# Interface edits in a nanobody designed against a polyketide cyclase

The target is a polyketide cyclase from Micromonosporaceae, possibly a single domain of it. The site combines a hydrophobic loop and helix with neighboring strands and loops rich in arginine.

Target sequence: MTTAFIPAFTTSAIVERPAPEVWARLTDWPAAPAWMPGVDSVRVEGERLTFRARGRERTGRVEVVEPGRTVVLHSAQGGVSAAYTYTCEPDGDRTRVALTADCRAGGVWRPFGGLLRAAIRRADGGQLAAFKQVVEAG

Starting nanobody (VHH) sequence: QVQLVETGGGLVQPGGSLRLSCTASGFTAGDYLGTWYRQAPGKQRELVAVISQDGSLTNYTDSVRGRFTISRDNTKNMVYLQMNSLKPEDTAVYYCNVFNLDSWGQGTQVTVSS

Computed backbone of the complex, before any changes:
Amino acid sequence: MTTAFIPAFTTSAIVERPAPEVWARLTDWPAAPAWMPGVDSVRVEGERLTFRARGRERTGRVEVVEPGRTVVLHSAQGGVSAAYTYTCEPDGDRTRVALTADCRAGGVWRPFGGLLRAAIRRADGGQLAAFKQVVEAG
Amino acid sequence: QVQLVETGGGLVQPGGSLRLSCTASGFTAGDYLGTWYRQAPGKQRELVAVISQDGSLTNYTDSVRGRFTISRDNTKNMVYLQMNSLKPEDTAVYYCNVFNLDSWGQGTQVTVSS
Repeated sequence: MTTAFIPAFTTSAIVERPAPEVWARLTDWPAAPAWMPGVDSVRVEGERLTFRARGRERTGRVEVVEPGRTVVLHSAQGGVSAAYTYTCEPDGDRTRVALTADCRAGGVWRPFGGLLRAAIRRADGGQLAAFKQVVEAG
Repeated sequence: QVQLVETGGGLVQPGGSLRLSCTASGFTAGDYLGTWYRQAPGKQRELVAVISQDGSLTNYTDSVRGRFTISRDNTKNMVYLQMNSLKPEDTAVYYCNVFNLDSWGQGTQVTVSS
């Protein structure tokens, strides 16, 4: 039996670049559309991110838990909150990057948490593979 | 220019069936979870059915499970709700939406009466 908080997905990748470089690329949010398909632009205002996708805006909040190591991207809308936790661990001259994504469903969405997790997994489960390709190409 | 248009409502007897259609324009609805809500007079709008982006997963509130079927056709940018075995308590204005869109259509009235 898993814990009460089951993530939508957990993935990892080895990026063939040193950790300081990988962290800088990961947290360069305005450049994130290159590895976040479906996102047209990201604007940063302090801890707040504004994503524009398909003519619509969504907001998120960045929480740096440990500089150089762990950052969480939070979003909340309509009784649903999501958290994307990225970690960077040095591995010699390479970097082990992990992403755990999950959501909590409240309000009218409370009975639909499993479907929300499946939707998140479908939309974003390939994100780190895309990130690896973008970082390693440049 | 984002629009959602609900059609297919009407007056039916208990036990009857209706098929609601939702036409989305100004955006690609298949990128989002599809939803149907309903709002009866004097009550809050409630979410009754949800379908995943590719249509492979569905879920329903308990009061409609087994009687309503949500489906979608992403090539037509449409979401549907097949309503069978209708009951008077299903009487409501029905609205389609996608996950957390702040824009609503006019809805379509479903009335189930003896």

All structures and binding outcomes here are predicted from models of the complex, not measured. Numbering is sequential along each chain, without an antibody scheme. Each candidate is made from the best design so far, the parent sequence, which is replaced only when a candidate improves on it.

## CDR1, CDR2 and the target helix

The first candidate carries D31G in CDR1, where the binder's Asp31 lies against the target's Arg54 and forms a salt bridge. D31G leaves the nanobody a stronger predicted binder and is carried forward. Gly31 only grazes Arg54, while binder Leu57 gains target Ala118 and binder Leu33 loses target Leu116. Glycine's backbone freedom may be worth more here than the charge pair.

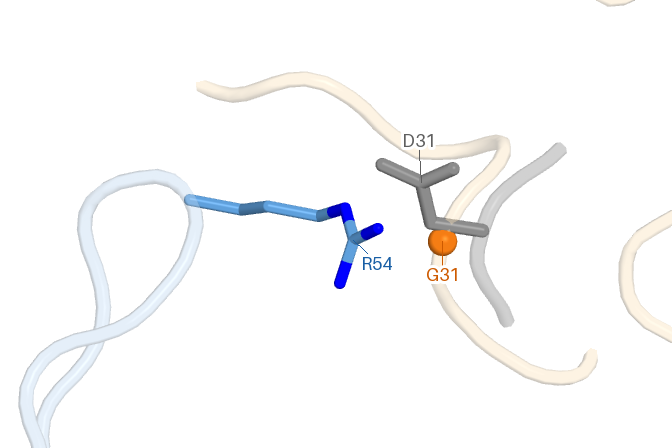
D31G beside target Arg54, with the old side chain in gray, the new residue in orange and the target in blue. Only one of the repeated predictions is pictured each time, with dashes for its possible hydrogen bonds; the text follows the consensus of the predictions, so the two can differ.

V50I and L57I alter CDR2, where Val50 rests on the target's Trp109, Phe112 and Leu115, and Leu57 on its Leu115 and Ala118. The variant's predicted grip loosens greatly. No reliable pose emerges, suggesting that this surface is sensitive to shape even among similar hydrophobic side chains.

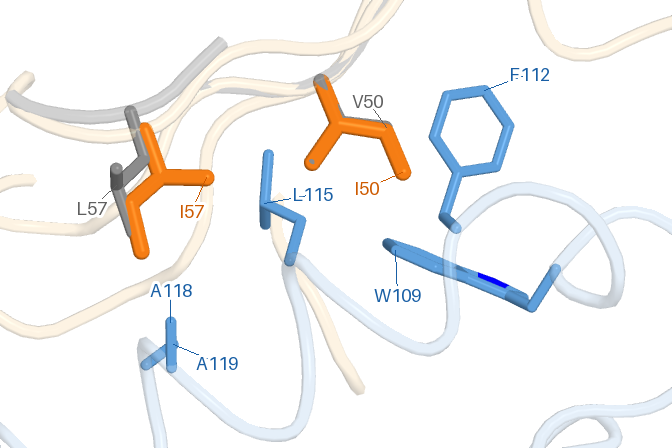
V50I and L57I laid onto the parent pose, near target Trp109, Phe112, Leu115 and Ala118.

T35S trims a threonine touching the target's Trp109, and D54N neutralizes an aspartate paired with its Arg122. Carrying both, the nanobody is predicted to bind like the parent sequence, which stays. The pose shifts: Ser35 hardly reaches Trp109 and Asn54 has no steady partner, but binder Leu33 gains target Phe112 and Leu116. New packing may offset the losses.

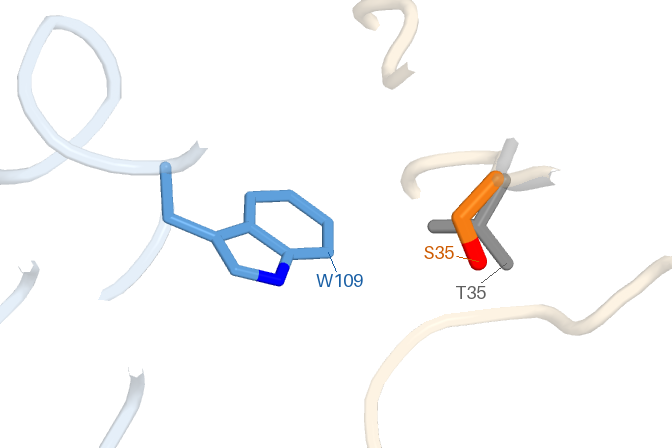
T35S beside target Trp109, with the parent laid onto the new pose.

V50A, D54L and N59Y change the valine on the target's hydrophobic patch, the aspartate paired with its Arg122 and an asparagine against its Phe112. They leave a much weaker predicted binder. The complex is too uncertain to interpret, though lost packing and a lost charge pair are both plausible causes.

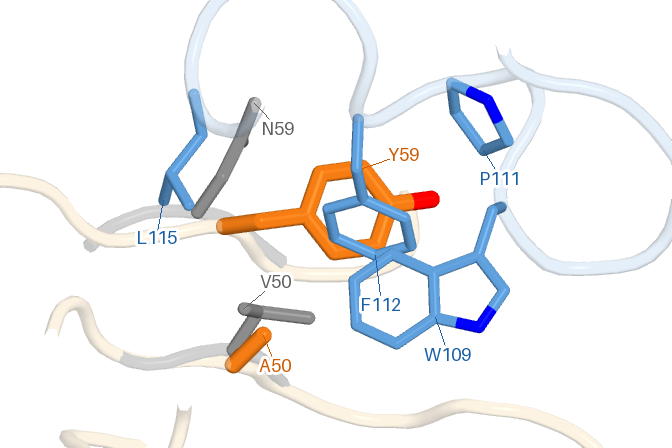
N59Y and V50A laid onto the parent pose, near target Trp109, Pro111, Phe112 and Leu115.

The next candidate combines G31N, D54E and T58D. Gly31 and Thr58 only brush the target's Arg54 and Leu115, respectively, while Asp54 pairs with its Arg122. The modeled grip loosens. In a shifted pose, Glu54 has no steady contact, Asn31 grazes Arg122 and Asp58 grazes target Phe112. Binder Tyr32 also leaves target Arg54 and Arg56. The T35S and D54N candidate tolerates similar losses, so these contacts do not fully explain the decline.

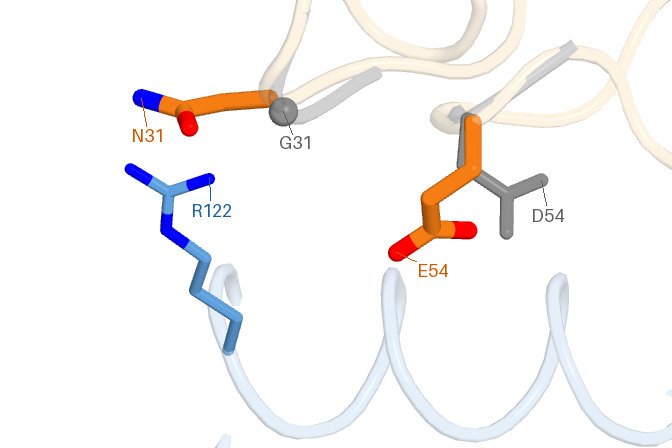
D54E and G31N near target Arg122, with the parent laid onto the new pose.

## The hydrophobic patch and its rim

T58W, N59D and N100P span CDR2 and CDR3. Thr58 skims the target's Leu115, Asn59 meets its Phe112, and Asn100 contacts its Gln77 and Gly78 while hydrogen bonding to its Trp109. With these edits, the nanobody is predicted to bind better than the parent sequence, and all three are kept.

Asp59 now reaches both Phe112 and Leu115, and binder Thr61 joins it on Phe112. Trp58 stays marginal, Pro100 retains only Gln77, and binder Asp54 and Leu57 lose some packing. Proline may stiffen CDR3, or better coverage of Phe112 may help, but no single edit can be credited.

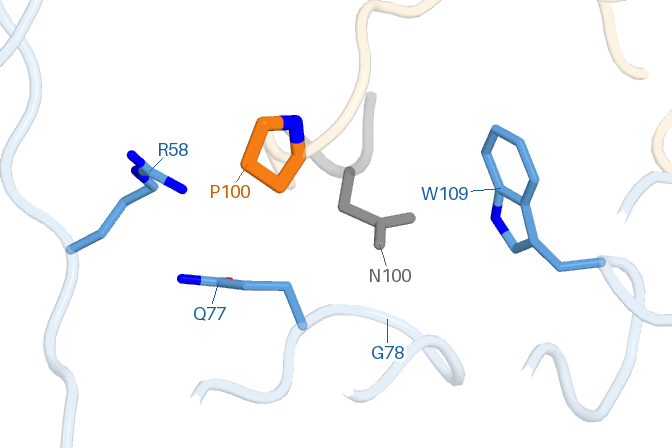
N100P with target Arg58, Gln77, Gly78 and Trp109.

G31Y and V50Y put aromatic rings in place of the glycine near the target's Arg54 and the valine on its Trp109, Phe112 and Leu115. The pair leaves a far weaker predicted binder. No dependable binding mode is found, and tyrosine may be too bulky for either position.

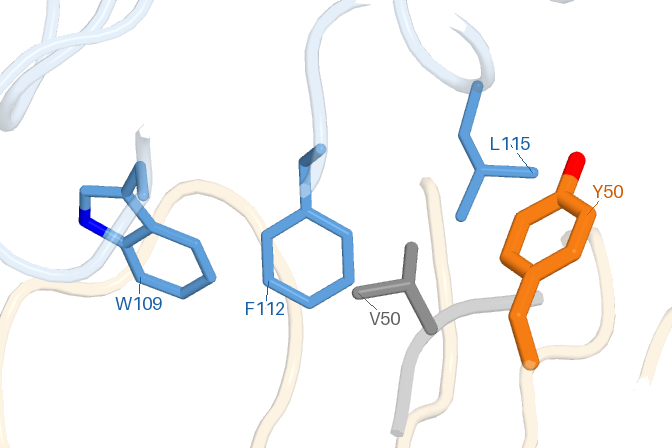
V50Y with target Trp109, Phe112 and Leu115.

G30S adds a small polar side chain where Gly30 lightly touches the target's Arg54. The predicted grip neither tightens nor loosens appreciably, and the edit is not kept. Ser30 makes equally faint contact, which probably explains the lack of effect.

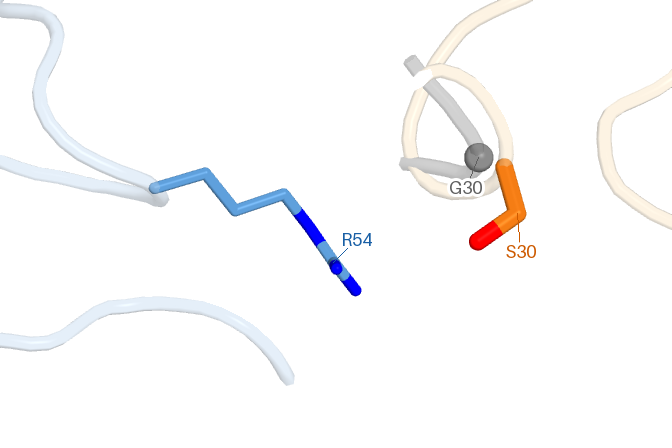
G30S beside target Arg54.

V50L enlarges the valine on the hydrophobic patch, and L101S replaces a CDR3 leucine lying against the target's Arg56. Carrying both, the nanobody is expected to bind worse than the parent sequence. Leu50 keeps target Phe112 and Leu115 but loses Trp109, and Ser101 only skims target Arg56 and Gln77. CDR1 gains contacts, while binder Asp59, Thr61 and Phe99 lose some. A poorer fit over the patch is a possible cause.

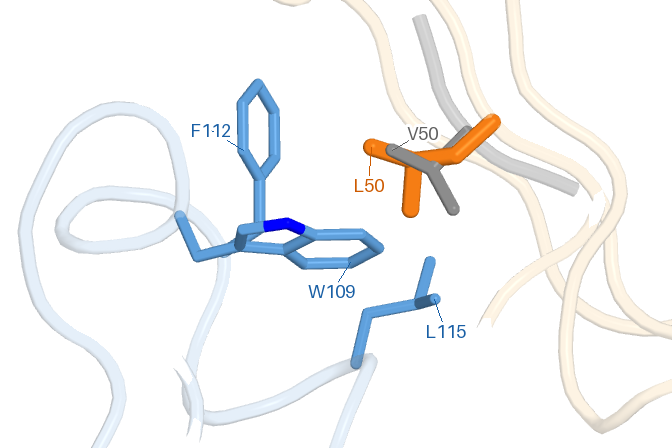
V50L with target Trp109, Phe112 and Leu115.

G31Q, L57M and D59L replace the glycine near the target's Arg54, the leucine on its Ala118 and the aspartate on its Phe112 and Leu115. They leave a much weaker binder in the model, without a reliable pose. The cause is unresolved, but adding hydrophobicity beside the patch evidently does not guarantee a gain.

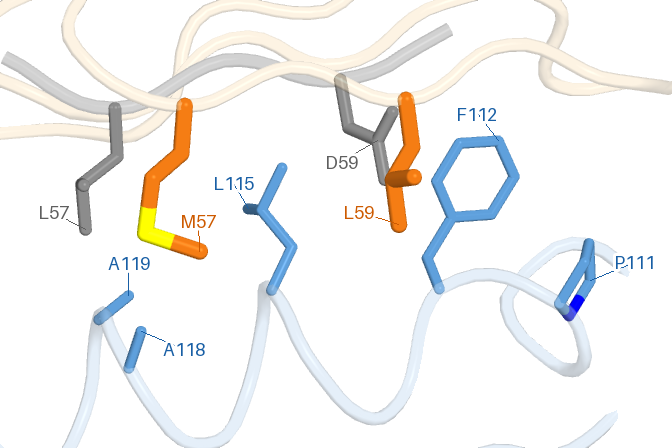
D59L and L57M near target Phe112, Leu115 and Ala118.

T35H, L57I and D102V change the threonine on the target's Trp109, the leucine on its Ala118 and an aspartate with no steady partner. The computed grip loosens sharply, and the binder cannot be placed with confidence. Histidine may crowd Trp109, although L57I, shared with an earlier poor candidate, is also suspect.

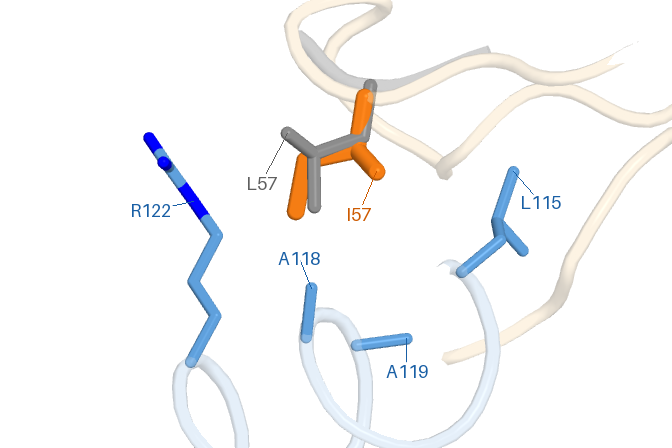
L57I with target Leu115, Ala118, Ala119 and Arg122.

D102E lengthens that same unengaged CDR3 aspartate. Carrying it, the nanobody is predicted to bind like the parent sequence, which is retained. Glu102 reaches the target's Gln77 and hydrogen bonds to it. Such a bond may do little more than replace bonds to water.

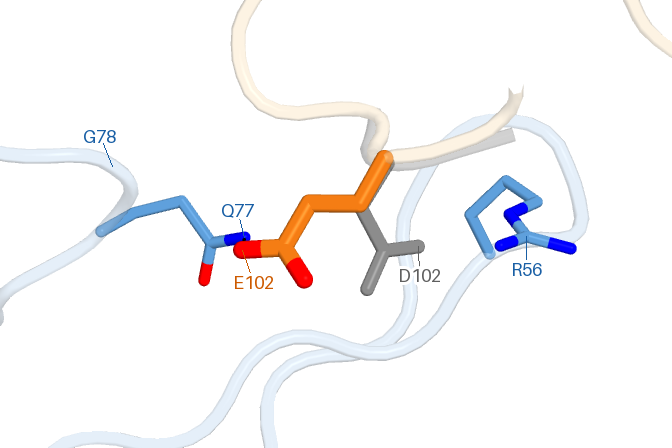
D102E with target Arg56, Gln77 and Gly78.

## The flanking arginines

Q53H, S56G and L57V all face the target helix. Gln53 brushes its Ala119 and Ala123, Ser56 hydrogen bonds to its Arg122, and Leu57 rests on its Ala118. The edits leave a stronger predicted binder, which becomes the parent sequence. His53 lies against Arg122 and Ala123, and Val57 spans target Leu115, Ala118 and Arg122, while Gly56 gives up the hydrogen bond. Broader packing along the helix probably outweighs that loss.

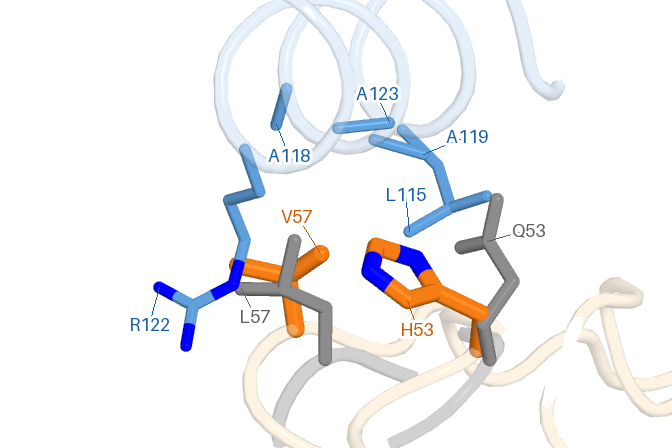
L57V and Q53H along target Leu115, Ala118, Arg122 and Ala123.

G30S returns, now with L101G. In this parent sequence, Gly30 has no steady contact and Leu101 only grazes the target's Arg56. The predicted grip tightens, and both edits are carried forward.

Ser30 hydrogen bonds to target Arg54, binder Thr28 forms a backbone-to-backbone hydrogen bond with the same residue, and binder Tyr32 bonds to the backbone of target Ala53. Gly101 makes only light contact, and binder Pro100 loses target Gln77. Since G30S alone is neutral in an earlier parent sequence, removing the leucine may help CDR1 settle, though the intervening CDR2 edits could also matter.

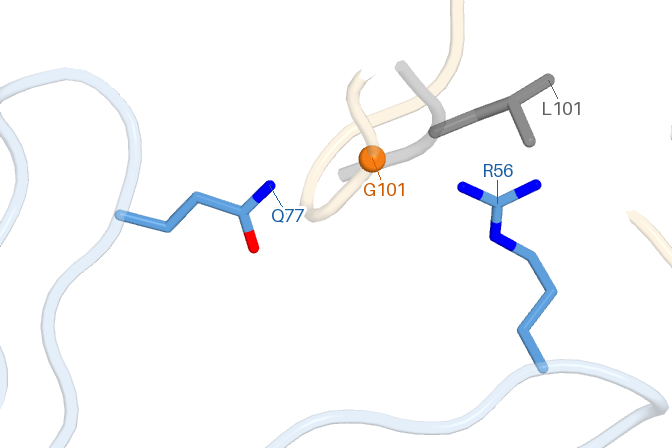
L101G with target Arg56 and Gln77.

## CDR3 and the surrounding loops

F27Y, L33N and F99Y make three hydrophobic residues more polar. Phe27 contacts the target's Gly55 and Arg56, Leu33 its Trp109, and Phe99 its Gln77, Val80 and Trp109. With these edits, the nanobody is predicted to bind far worse than the parent sequence. No trustworthy pose results, perhaps because polar groups are costly to bury around Trp109.

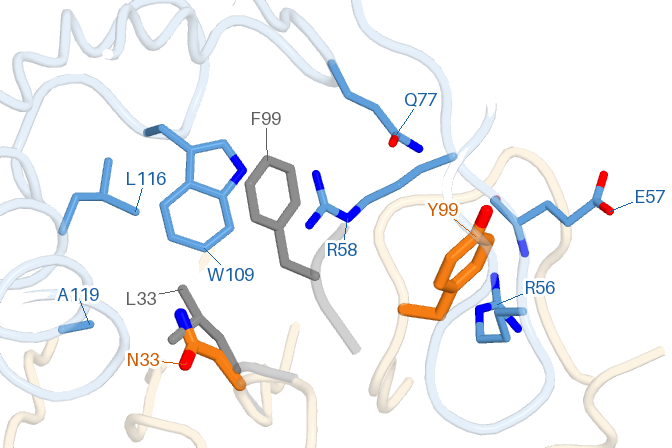
F99Y and L33N laid onto the parent pose, near target Gln77, Trp109 and Leu116.

H53N, V57E and F99Y alter the histidine and valine on the target helix, along with the phenylalanine beside target Trp109. They leave a much weaker predicted binder. Tyr99 keeps the ring's contacts and adds a hydrogen bond to the backbone of target Gln77. However, Asn53 disengages, Glu57 retains only target Ala118, and binder Thr28 loses target Arg54. Lost helix packing may contribute, so tyrosine cannot be singled out.

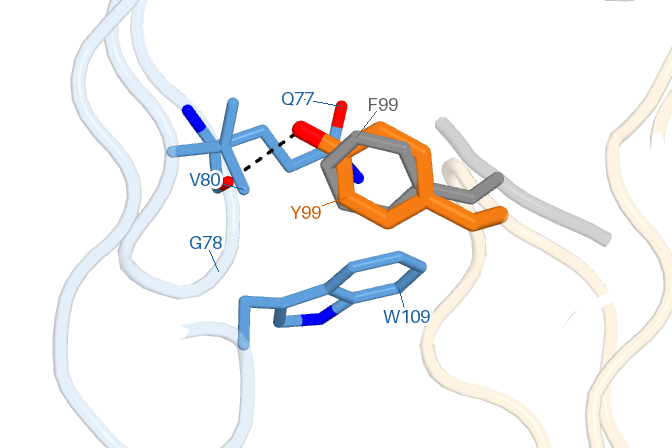
F99Y with target Gln77, Gly78, Val80 and Trp109.

D54E lengthens the aspartate paired with the target's Arg122, while F99N removes the ring against its Gln77, Val80 and Trp109. The modeled grip loosens greatly, with no well-defined pose. Asparagine probably cannot fill the ring's space, and glutamate may misplace the charge.

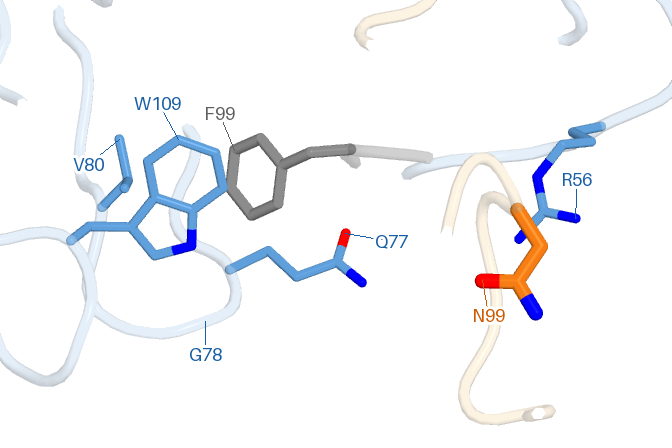
F99N laid onto the parent pose, near target Gln77, Val80 and Trp109.

F27L, G56D and F99Y replace the ring on the target's Gly55 and Arg56, the glycine skimming its Arg122 and the ring beside its Trp109. Carrying them, the nanobody is expected to bind far worse than the parent sequence. There is no reliable pose to explain why. Every candidate with F99Y fares badly, suggesting that the hydroxyl is unwelcome, but that edit is never tested alone.

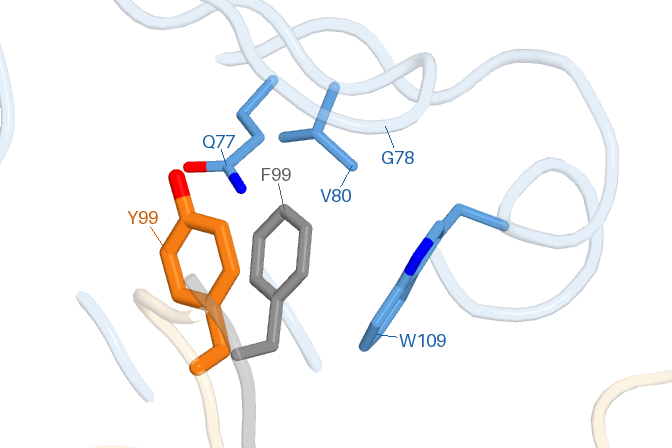
F99Y laid onto the parent pose, near target Gln77, Gly78, Val80 and Trp109.

## The whole interface

The best design comes from the G30S and L101G candidate and also carries D31G, Q53H, S56G, L57V, T58W, N59D and N100P. It is predicted to bind far better than the starting nanobody, with a confidently modeled interface.

Final sequence: QVQLVETGGGLVQPGGSLRLSCTASGFTASGYLGTWYRQAPGKQRELVAVISHDGGVWDYTDSVRGRFTISRDNTKNMVYLQMNSLKPEDTAVYYCNVFPGDSWGQGTQVTVSS

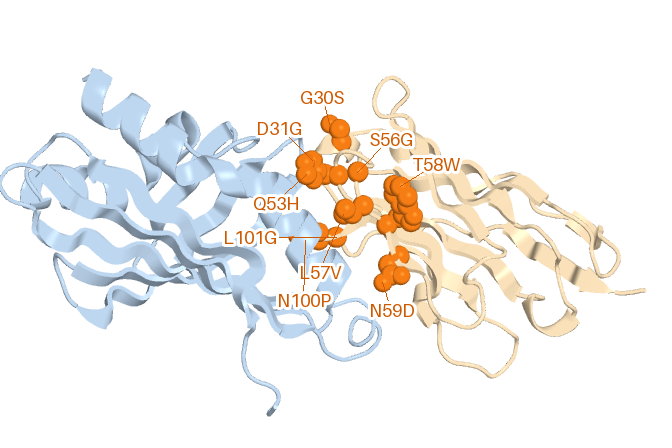
The final complex, with the target in pale blue, the binder in pale orange and side chains that differ from the start as orange spheres.

The predictions favor a closely fitted, largely hydrophobic center. The binder's Leu33, Thr35, Leu47, Val50 and Phe99 surround the target's Trp109, and its Asp59 and Thr61 help cover target Phe112. Along the helix, they favor histidine at binder position 53 and compact valine at 57. Binder Asp54 pairs with target Arg122, although one candidate loses that salt bridge at no net cost.

On the other flank, the models favor binder Phe27 and Tyr32 against target Arg56, with hydrogen bonds from binder Thr28, Ser30 and Tyr32 to the target's Ala53 and Arg54. Glycine at binder position 31 is the only edit that helps in isolation. Glycines at 56 and 101 and proline at 100 belong to favorable combinations, suggesting that loop shape matters alongside direct contact.

The predictions argue against resizing the binder's Val50, making its Leu33 or Phe99 more polar, or placing a long or charged side chain at position 57, though each warning rests on combined edits. They favor preserving the fit around the target's Trp109 and helix over adding an isolated hydrogen bond or salt bridge at the rim.